The starting design is a nanobody that meets its target, a bacterial TfoX N-terminal domain-containing protein, mainly through its CDR2 and CDR3 loops. All structures and effects on binding described here come from a prediction model, not from experiments.

Target sequence: MKPNLKNKYLEKIQGIVFDARPRLSSSSHQLEFKNCFGAVAGYLDNQIFITCGKFGLALRLPPKSLDKLFEQRGVKTLKYFKNGHIKKEYAVIPKYLLEDKIGFKKLIDKSILFAKK

Starting nanobody: DVQLVESGGGLVQPGGSLRLSCAASGRISSTSVFGWFRQAPGKAREFVVAINSEGNTADAVSLEGRFTISRDNAKNTVYLQINSLRPEDTAVYYCASSVNIDFDPLFKADGYDYWGQGTLVTVSS

Structure prediction before any mutation:
Amino acid sequence: MKPNLKNKYLEKIQGIVFDARPRLSSSSHQLEFKNCFGAVAGYLDNQIFITCGKFGLALRLPPKSLDKLFEQRGVKTLKYFKNGHIKKEYAVIPKYLLEDKIGFKKLIDKSILFAKK
Amino acid sequence: DVQLVESGGGLVQPGGSLRLSCAASGRISSTSVFGWFRQAPGKAREFVVAINSEGNTADAVSLEGRFTISRDNAKNTVYLQINSLRPEDTAVYYCASSVNIDFDPLFKADGYDYWGQGTLVTVSS
């Protein structure tokens, strides 16, 4: 059974990453996706940078980028479980920001750079 | 306090299948996550699969679905079904457990509080 055919979040996150960085999968960096209890997380060189699930789509970002991002309408903190802890390094990106192709590409680039540190 | 005891390891031929069991006892939380790790000779302990209390699983896509975790809550037992065995699957397999674990800690041995003694799986070359 092919996991990507049955996991809508895997298809979504792969499409988002490909649209923003089409050559990332062929780069010298190891791009990998892992299933986590129905959600999916994207890793670059074993460091998580993006995740997608019932909560929407979230990026792992440095504190300065998060501070600015949380000033924008609809940006939310990430909780993996309803009763779980807030994941401090993450922001859930609202649909209108995902659709801002230029702005989102800048955000995902910051997330990728943060994962390399 | 949680105690984990693995069983079912042994010698198998390439292409074969094996089912490992992990019997859990003690104070088992309703939010417990159980995982399987493996350690080949000379290598670090490696994440294989995990299952949460709701029956949802976590795995790496690169493992090609050959490893299937399941749990029987009535028996407090977790199973690892290994199919299409290859010589590189030879390792000591460990059952592990923790509570309230997510992404990064989920895939790392350091994220788990309780461990079994391990069971050896040998795939003949």

Residues are numbered sequentially along each chain, not by an antibody scheme. The target's F37, an aromatic loop residue, lies among the binder's V33, A50, N52, N56, A58 and L106. In CDR2, the backbones of T57 and D59 hydrogen bond to those of target F37 and N35, respectively. In CDR3, F103 rests on target C36, A39, I48 and Y80, F107 covers target K34, C36 and Y43, and D102 forms a salt bridge with target K87. This design is the initial running best, and each trial modifies whichever design holds that place.

The first trial makes the CDR2 swap A50W, and the variant is predicted to bind far more weakly. Alanine's methyl group touches target F37, whereas with tryptophan the model finds no reliable binding position. There is probably too little room for an indole ring.

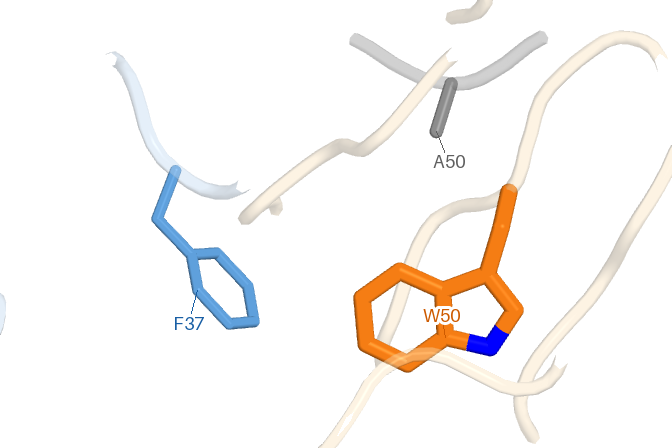
A50W beside target F37, with the old side chain in gray, the new one in orange and the target in blue. Throughout, dashed lines are the polar contacts of just the one model drawn; the text goes by what most predictions agree on, which may be fewer bonds.

Next comes A50I, whose predicted effect is strongly negative. The fit against target F37 again gives way to an uncertain complex. Since isoleucine is much smaller than tryptophan, even modest hydrophobic bulk seems too much here.

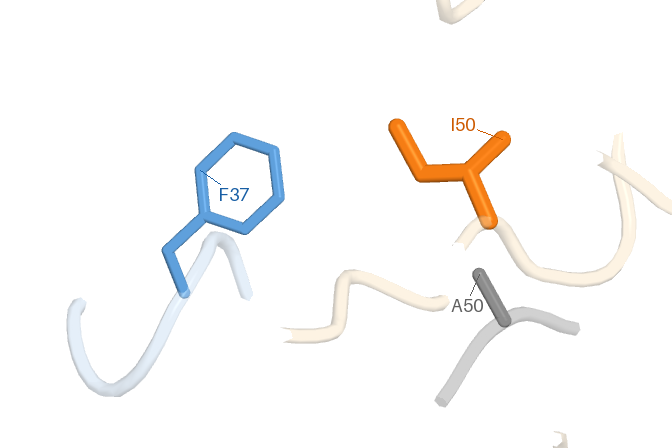
A50I next to target F37.

Combining N52F and D59E in CDR2 with F107L in CDR3 gives a design predicted to bind much more weakly. It cannot be placed with confidence. The swaps enlarge a neighbor of target F37, lengthen the residue paired with target N35, and remove the ring covering target K34, C36 and Y43. Any of them could be responsible.

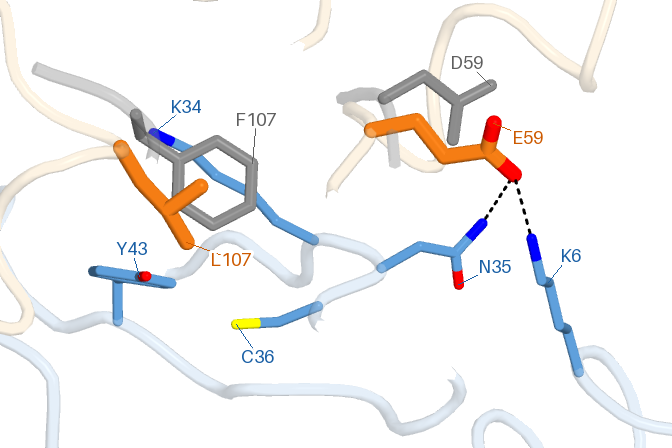
F107L and D59E with target K34, N35, C36 and Y43.

With N56K and A58S in CDR2 and K108R in CDR3, the nanobody is predicted to bind far more tightly. K56 and S58 both stay against target F37, and serine, with a hydroxyl that alanine lacks, adds hydrogen bonds to the backbone of target N35 and F37. Where K108 had no steady partner, R108 bonds to the backbone of target N46.

Elsewhere, binder T57 and D59 lose their backbone pairing, while N100 and the I101 backbone gain hydrogen bonds to target K87, and D102 gains one to target Y90. This new polar network plausibly explains the gain, though no single swap can be credited. All three are carried into the running best.

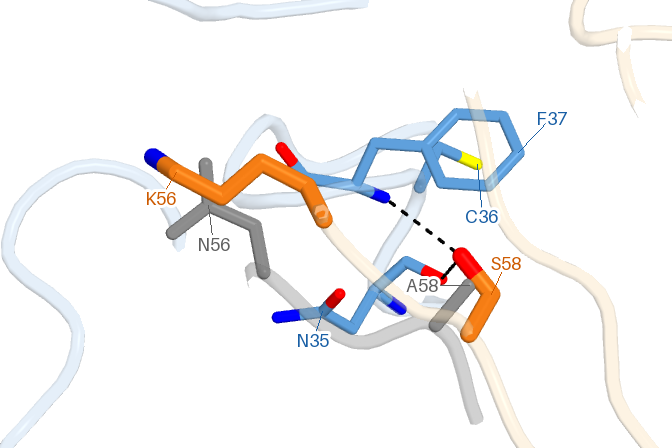
A58S and N56K with target N35, C36 and F37.

The next trial joins S58D and D102Y with the reversion R108K, and the predicted effect is sharply negative. No dependable pose emerges. All the replaced side chains made hydrogen bonds: S58 to the target backbone at N35 and F37, D102 to target Y80 and Y90, and R108 to the target backbone at N46. Disturbing them together may dismantle the network.

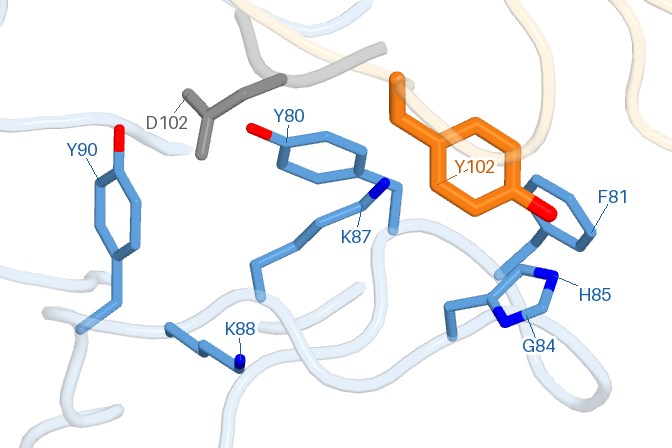
D102Y among target Y80, H85, K87 and Y90.

S58K, tried alone, is predicted to bind far more weakly, and its position on the target is unresolved. Serine holds a short polar group close to the backbone of target N35 and F37. Lysine can donate hydrogen bonds too, but is probably too long for that space.

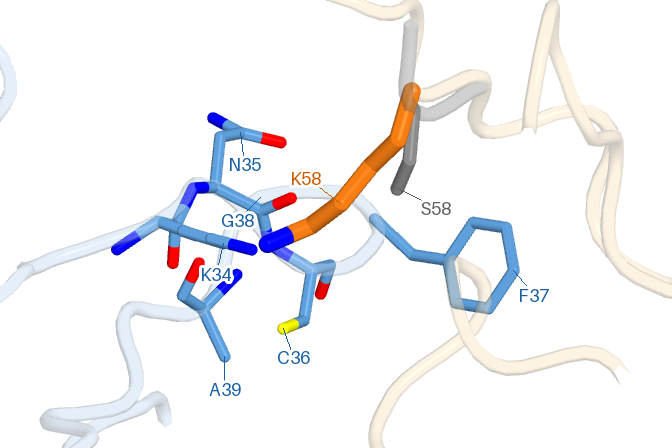
S58K beside the target stretch from K34 to A39.

For N100H in CDR3, the predicted effect is negative. Asparagine touches target H85 and hydrogen bonds to target K87, but histidine keeps no steady contact. Binder I101, D102 and F103 also lose interactions with target K87, Y90 and Y80, respectively, suggesting that one poor fit can loosen a whole stretch of loop.

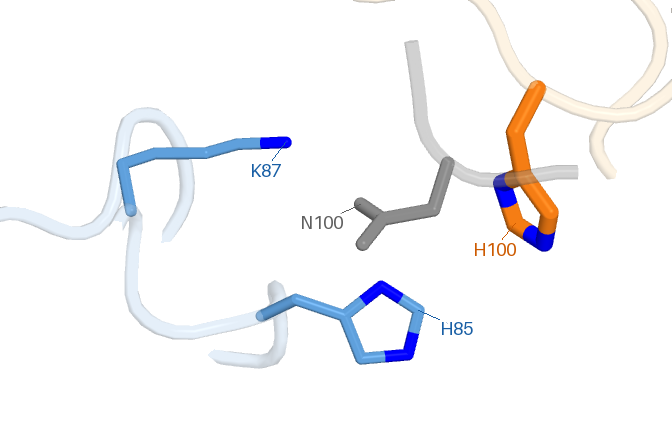
N100H with target H85 and K87.

The CDR3 swap D110S yields a design predicted to bind more tightly. Neither residue makes lasting contact with the target, so the contacts do not explain the gain. Removing a negative charge might act indirectly, perhaps on the loop's shape. S110 joins the running best.

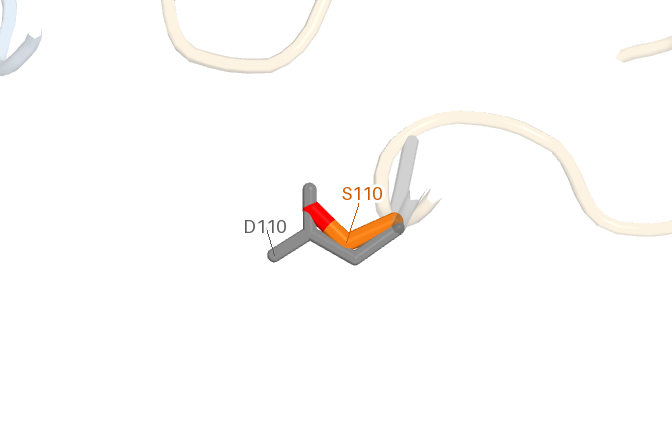
D110S, with no target residue near enough to draw.

Together, T31V in CDR1, N52V and F107I have a strongly negative predicted effect, leaving no trustworthy pose. In the running best, T31 lies against target F81 and H85 and hydrogen bonds to the latter. Valine has a similar shape but no hydroxyl. The other swaps put branched aliphatic groups beside target F37 and Y43, so the cause cannot be singled out.

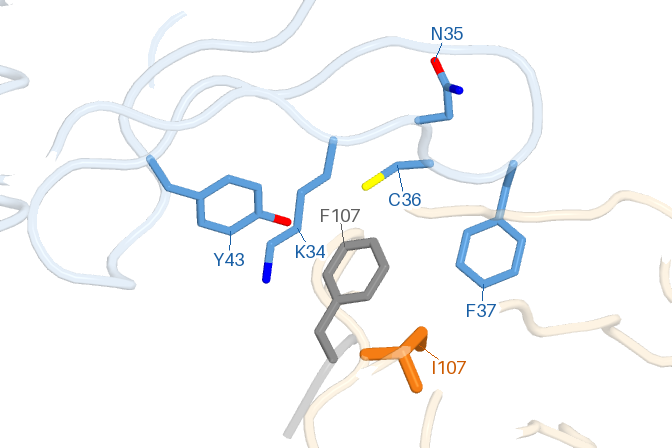
F107I with target K34, C36, F37 and Y43.

A variant carrying A50G, N100R and F103Y is predicted to bind much more weakly, with no clear docking position. Glycine removes the methyl against target F37, and arginine replaces the amide bonded to target K87. Binder F103 is by now surrounded by target C36, F37, A39, A41, F55 and Y80, a largely nonpolar pocket that may not accommodate tyrosine's hydroxyl. Each swap is a plausible cause.

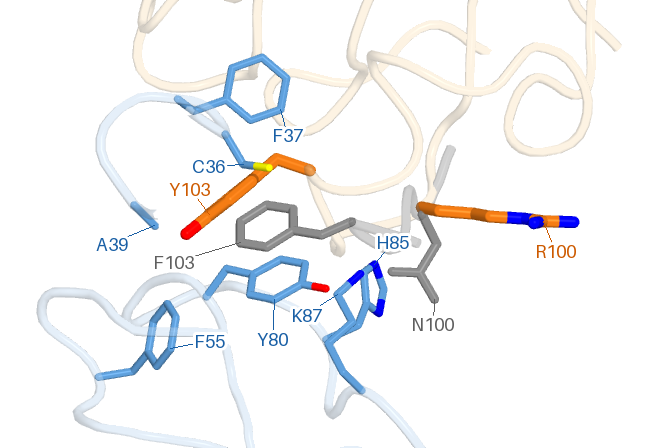
F103Y and N100R with target F37, F55, Y80, H85 and K87.

The single swap V99T in CDR3 has a large negative predicted effect. Neither side chain steadily touches the target, yet binder T31 loses contact with target F81, and binder F103 with target F37. Valine may support the binding loops from within, a job that a polar residue of similar size does poorly.

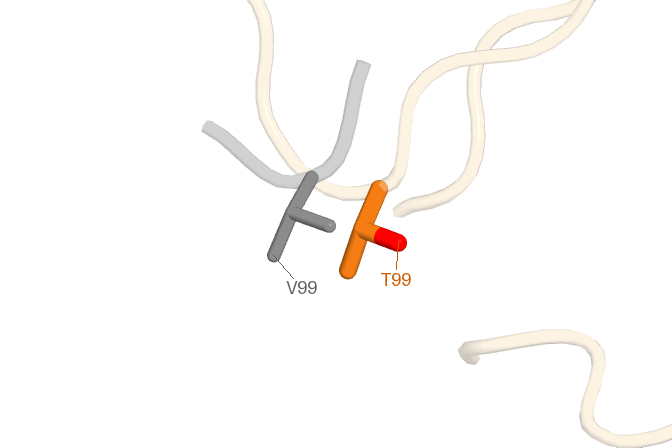
V99T, with no target residue close enough to show.

With D102F, the design is predicted to bind far more weakly. Aspartate hydrogen bonds to target Y90, whereas phenylalanine settles on target C36, F37, A39 and Y80, the surface used by binder F103. The pose shifts: F103 picks up target I48, N100 and I101 release target K87, and T31 leaves target F81. The new ring seems to compete with its neighbor, gaining hydrophobic contact at the expense of the wider fit.

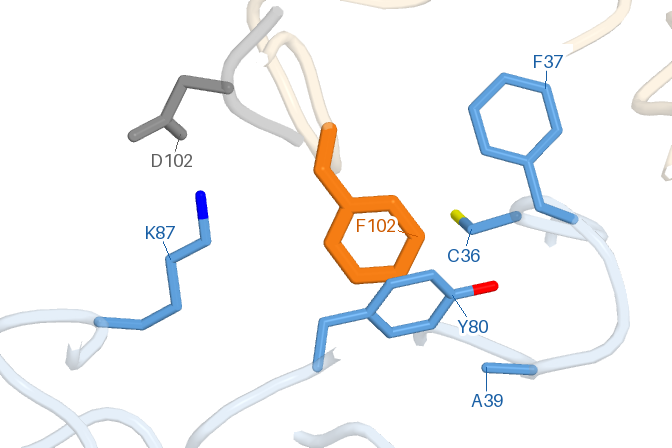
D102F with target C36, F37, A39, Y80 and K87.

For T57E in CDR2, the predicted effect is about neutral. Both residues only graze target N35 and F37, with glutamate also brushing target G38. Binder D59 regains its backbone pairing with target N35 and touches target K34, while binder S58 loses its hydrogen bonds. These changes may roughly cancel, and the swap is not kept.

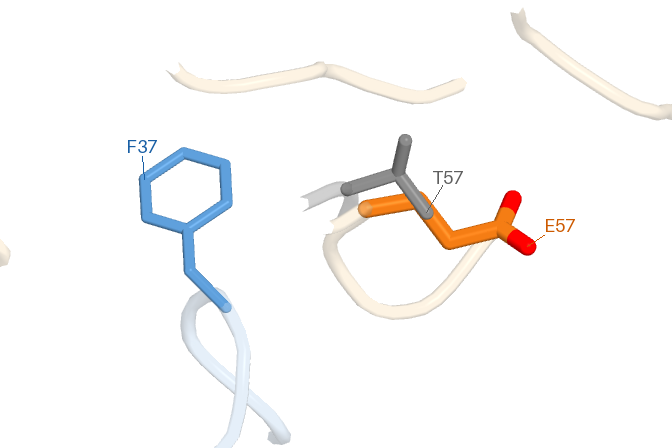
T57E near target F37.

Changing CDR3 with D102L, D104G and R108P gives a nanobody predicted to bind much more weakly, and the model cannot settle on a pose. The new side chains cannot reproduce the hydrogen bonds to target Y90 or to the backbone of target I48 and N46. Glycine's flexibility and proline's rigidity could also reshape the loop.

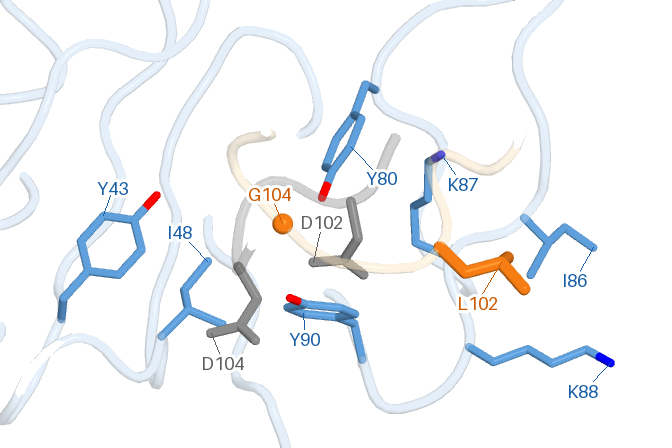
D104G and D102L with target Y43, I48, Y80 and Y90.

The predicted effect of I51V, S58D and R108Y together is heavily negative, and the binding arrangement is uncertain. Binder I51 only skims target F37, whereas S58 and R108 both bond to target backbone. Aspartate at 58 would be a poor partner for backbone carbonyls, but it has appeared only alongside other swaps, so its share is unknown.

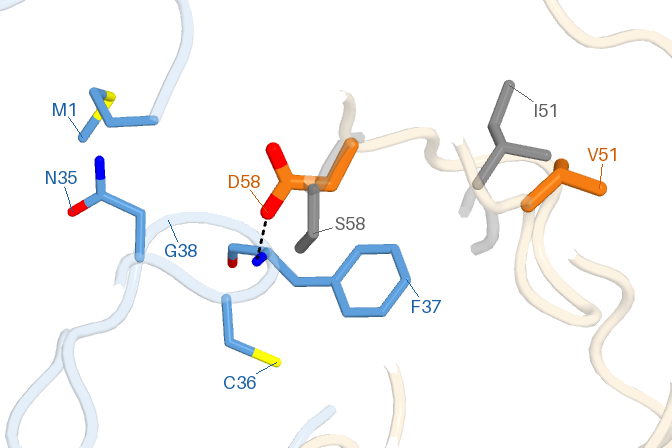
S58D and I51V with target N35, C36, F37 and G38.

When F103A, L106H and F107L are combined, the design is predicted to bind far more weakly. A103 retains only target F37 and Y80 from its pocket, H106 loses target C36, and L107 loses target Y43 while gaining a backbone hydrogen bond to target K34. The binder shifts, restoring the backbone pairing of its T57 and D59, but that apparently cannot replace so much hydrophobic contact.

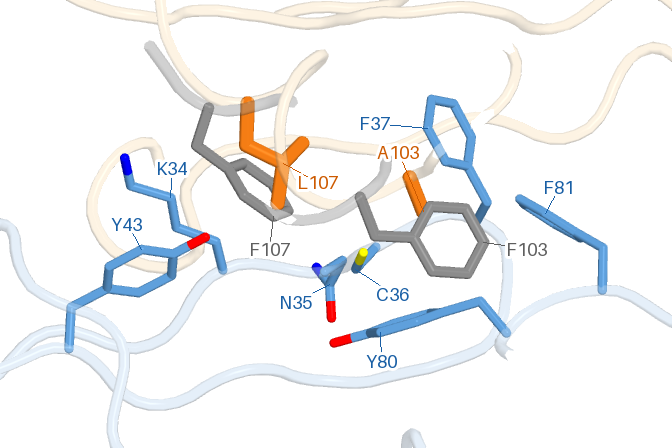
F103A and F107L with target K34, C36, F37, Y43 and Y80.

Another trial brings together N52I, K56F and L106W, with a strongly negative predicted effect. All the original residues touch target F37, and L106 also meets target C36. The variant has no convincing pose, perhaps because the bulkier groups crowd the space that the target's ring needs.

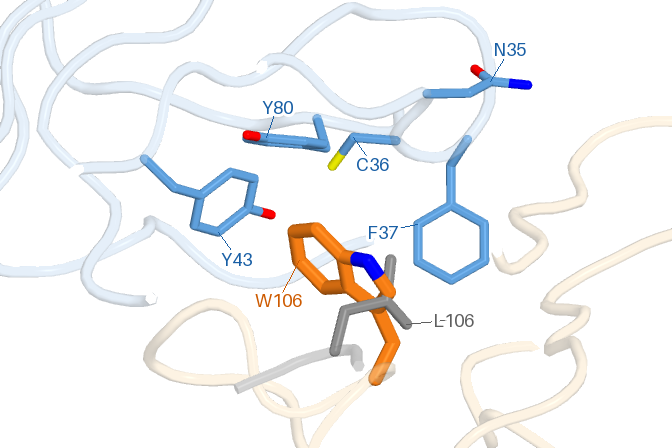
L106W with target C36, F37, Y43 and Y80.

With I51D, K56F and L106R, the nanobody is predicted to bind much more weakly and cannot be reliably positioned. Charges replace both the isoleucine near target F37 and the leucine on target C36 and F37, while position 56 gains a ring. Burying charge is costly and could explain the result, although the swaps are not separated.

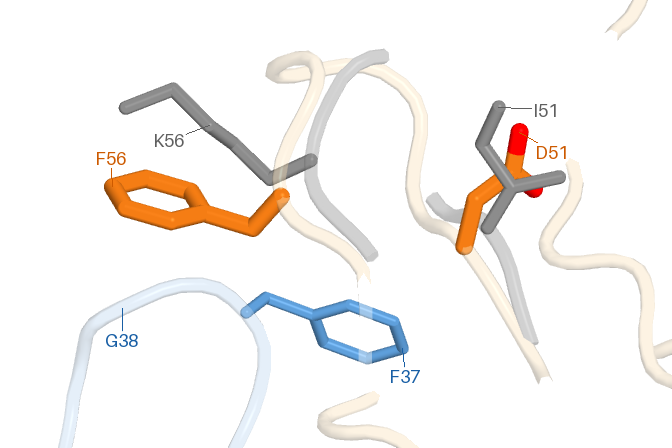
K56F and I51D with target F37 and G38.

The best design overall carries N56K, A58S, K108R and D110S. It is predicted to bind far more tightly than the start, with a confidently modelled interface.

Final nanobody: DVQLVESGGGLVQPGGSLRLSCAASGRISSTSVFGWFRQAPGKAREFVVAINSEGKTSDAVSLEGRFTISRDNAKNTVYLQINSLRPEDTAVYYCASSVNIDFDPLFRASGYDYWGQGTLVTVSS

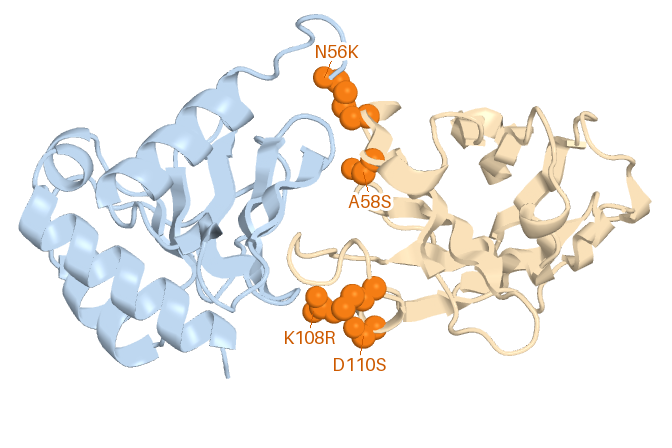
The whole final complex, with the target in pale blue, the binder in pale orange and the side chains changed from the start as orange spheres.

The predictions favor a binder that surrounds target F37 without crowding it. That means a small alanine at binder position 50 and a short hydrogen-bonding serine at 58, with V33, N52 and K56 completing the surface. In CDR3, they favor a hydrophobic center, with F103 in the pocket lined by target F55 and Y80, and L106 and F107 over target C36, though these positions were changed only in combinations.

Around that center, the favored side chains are polar: T31 for target H85, N100 for target K87, D102 for target Y90, and D104 and R108 for the target backbone at I48 and N46. Away from direct contact, valine is preferred to threonine at binder position 99, and serine to aspartate at 110. The predictions argue against bulk at 50, a long charged side chain at 58, histidine at 100 and another aromatic ring at 102, and, less directly, against shrinking or adding charge to the hydrophobic center.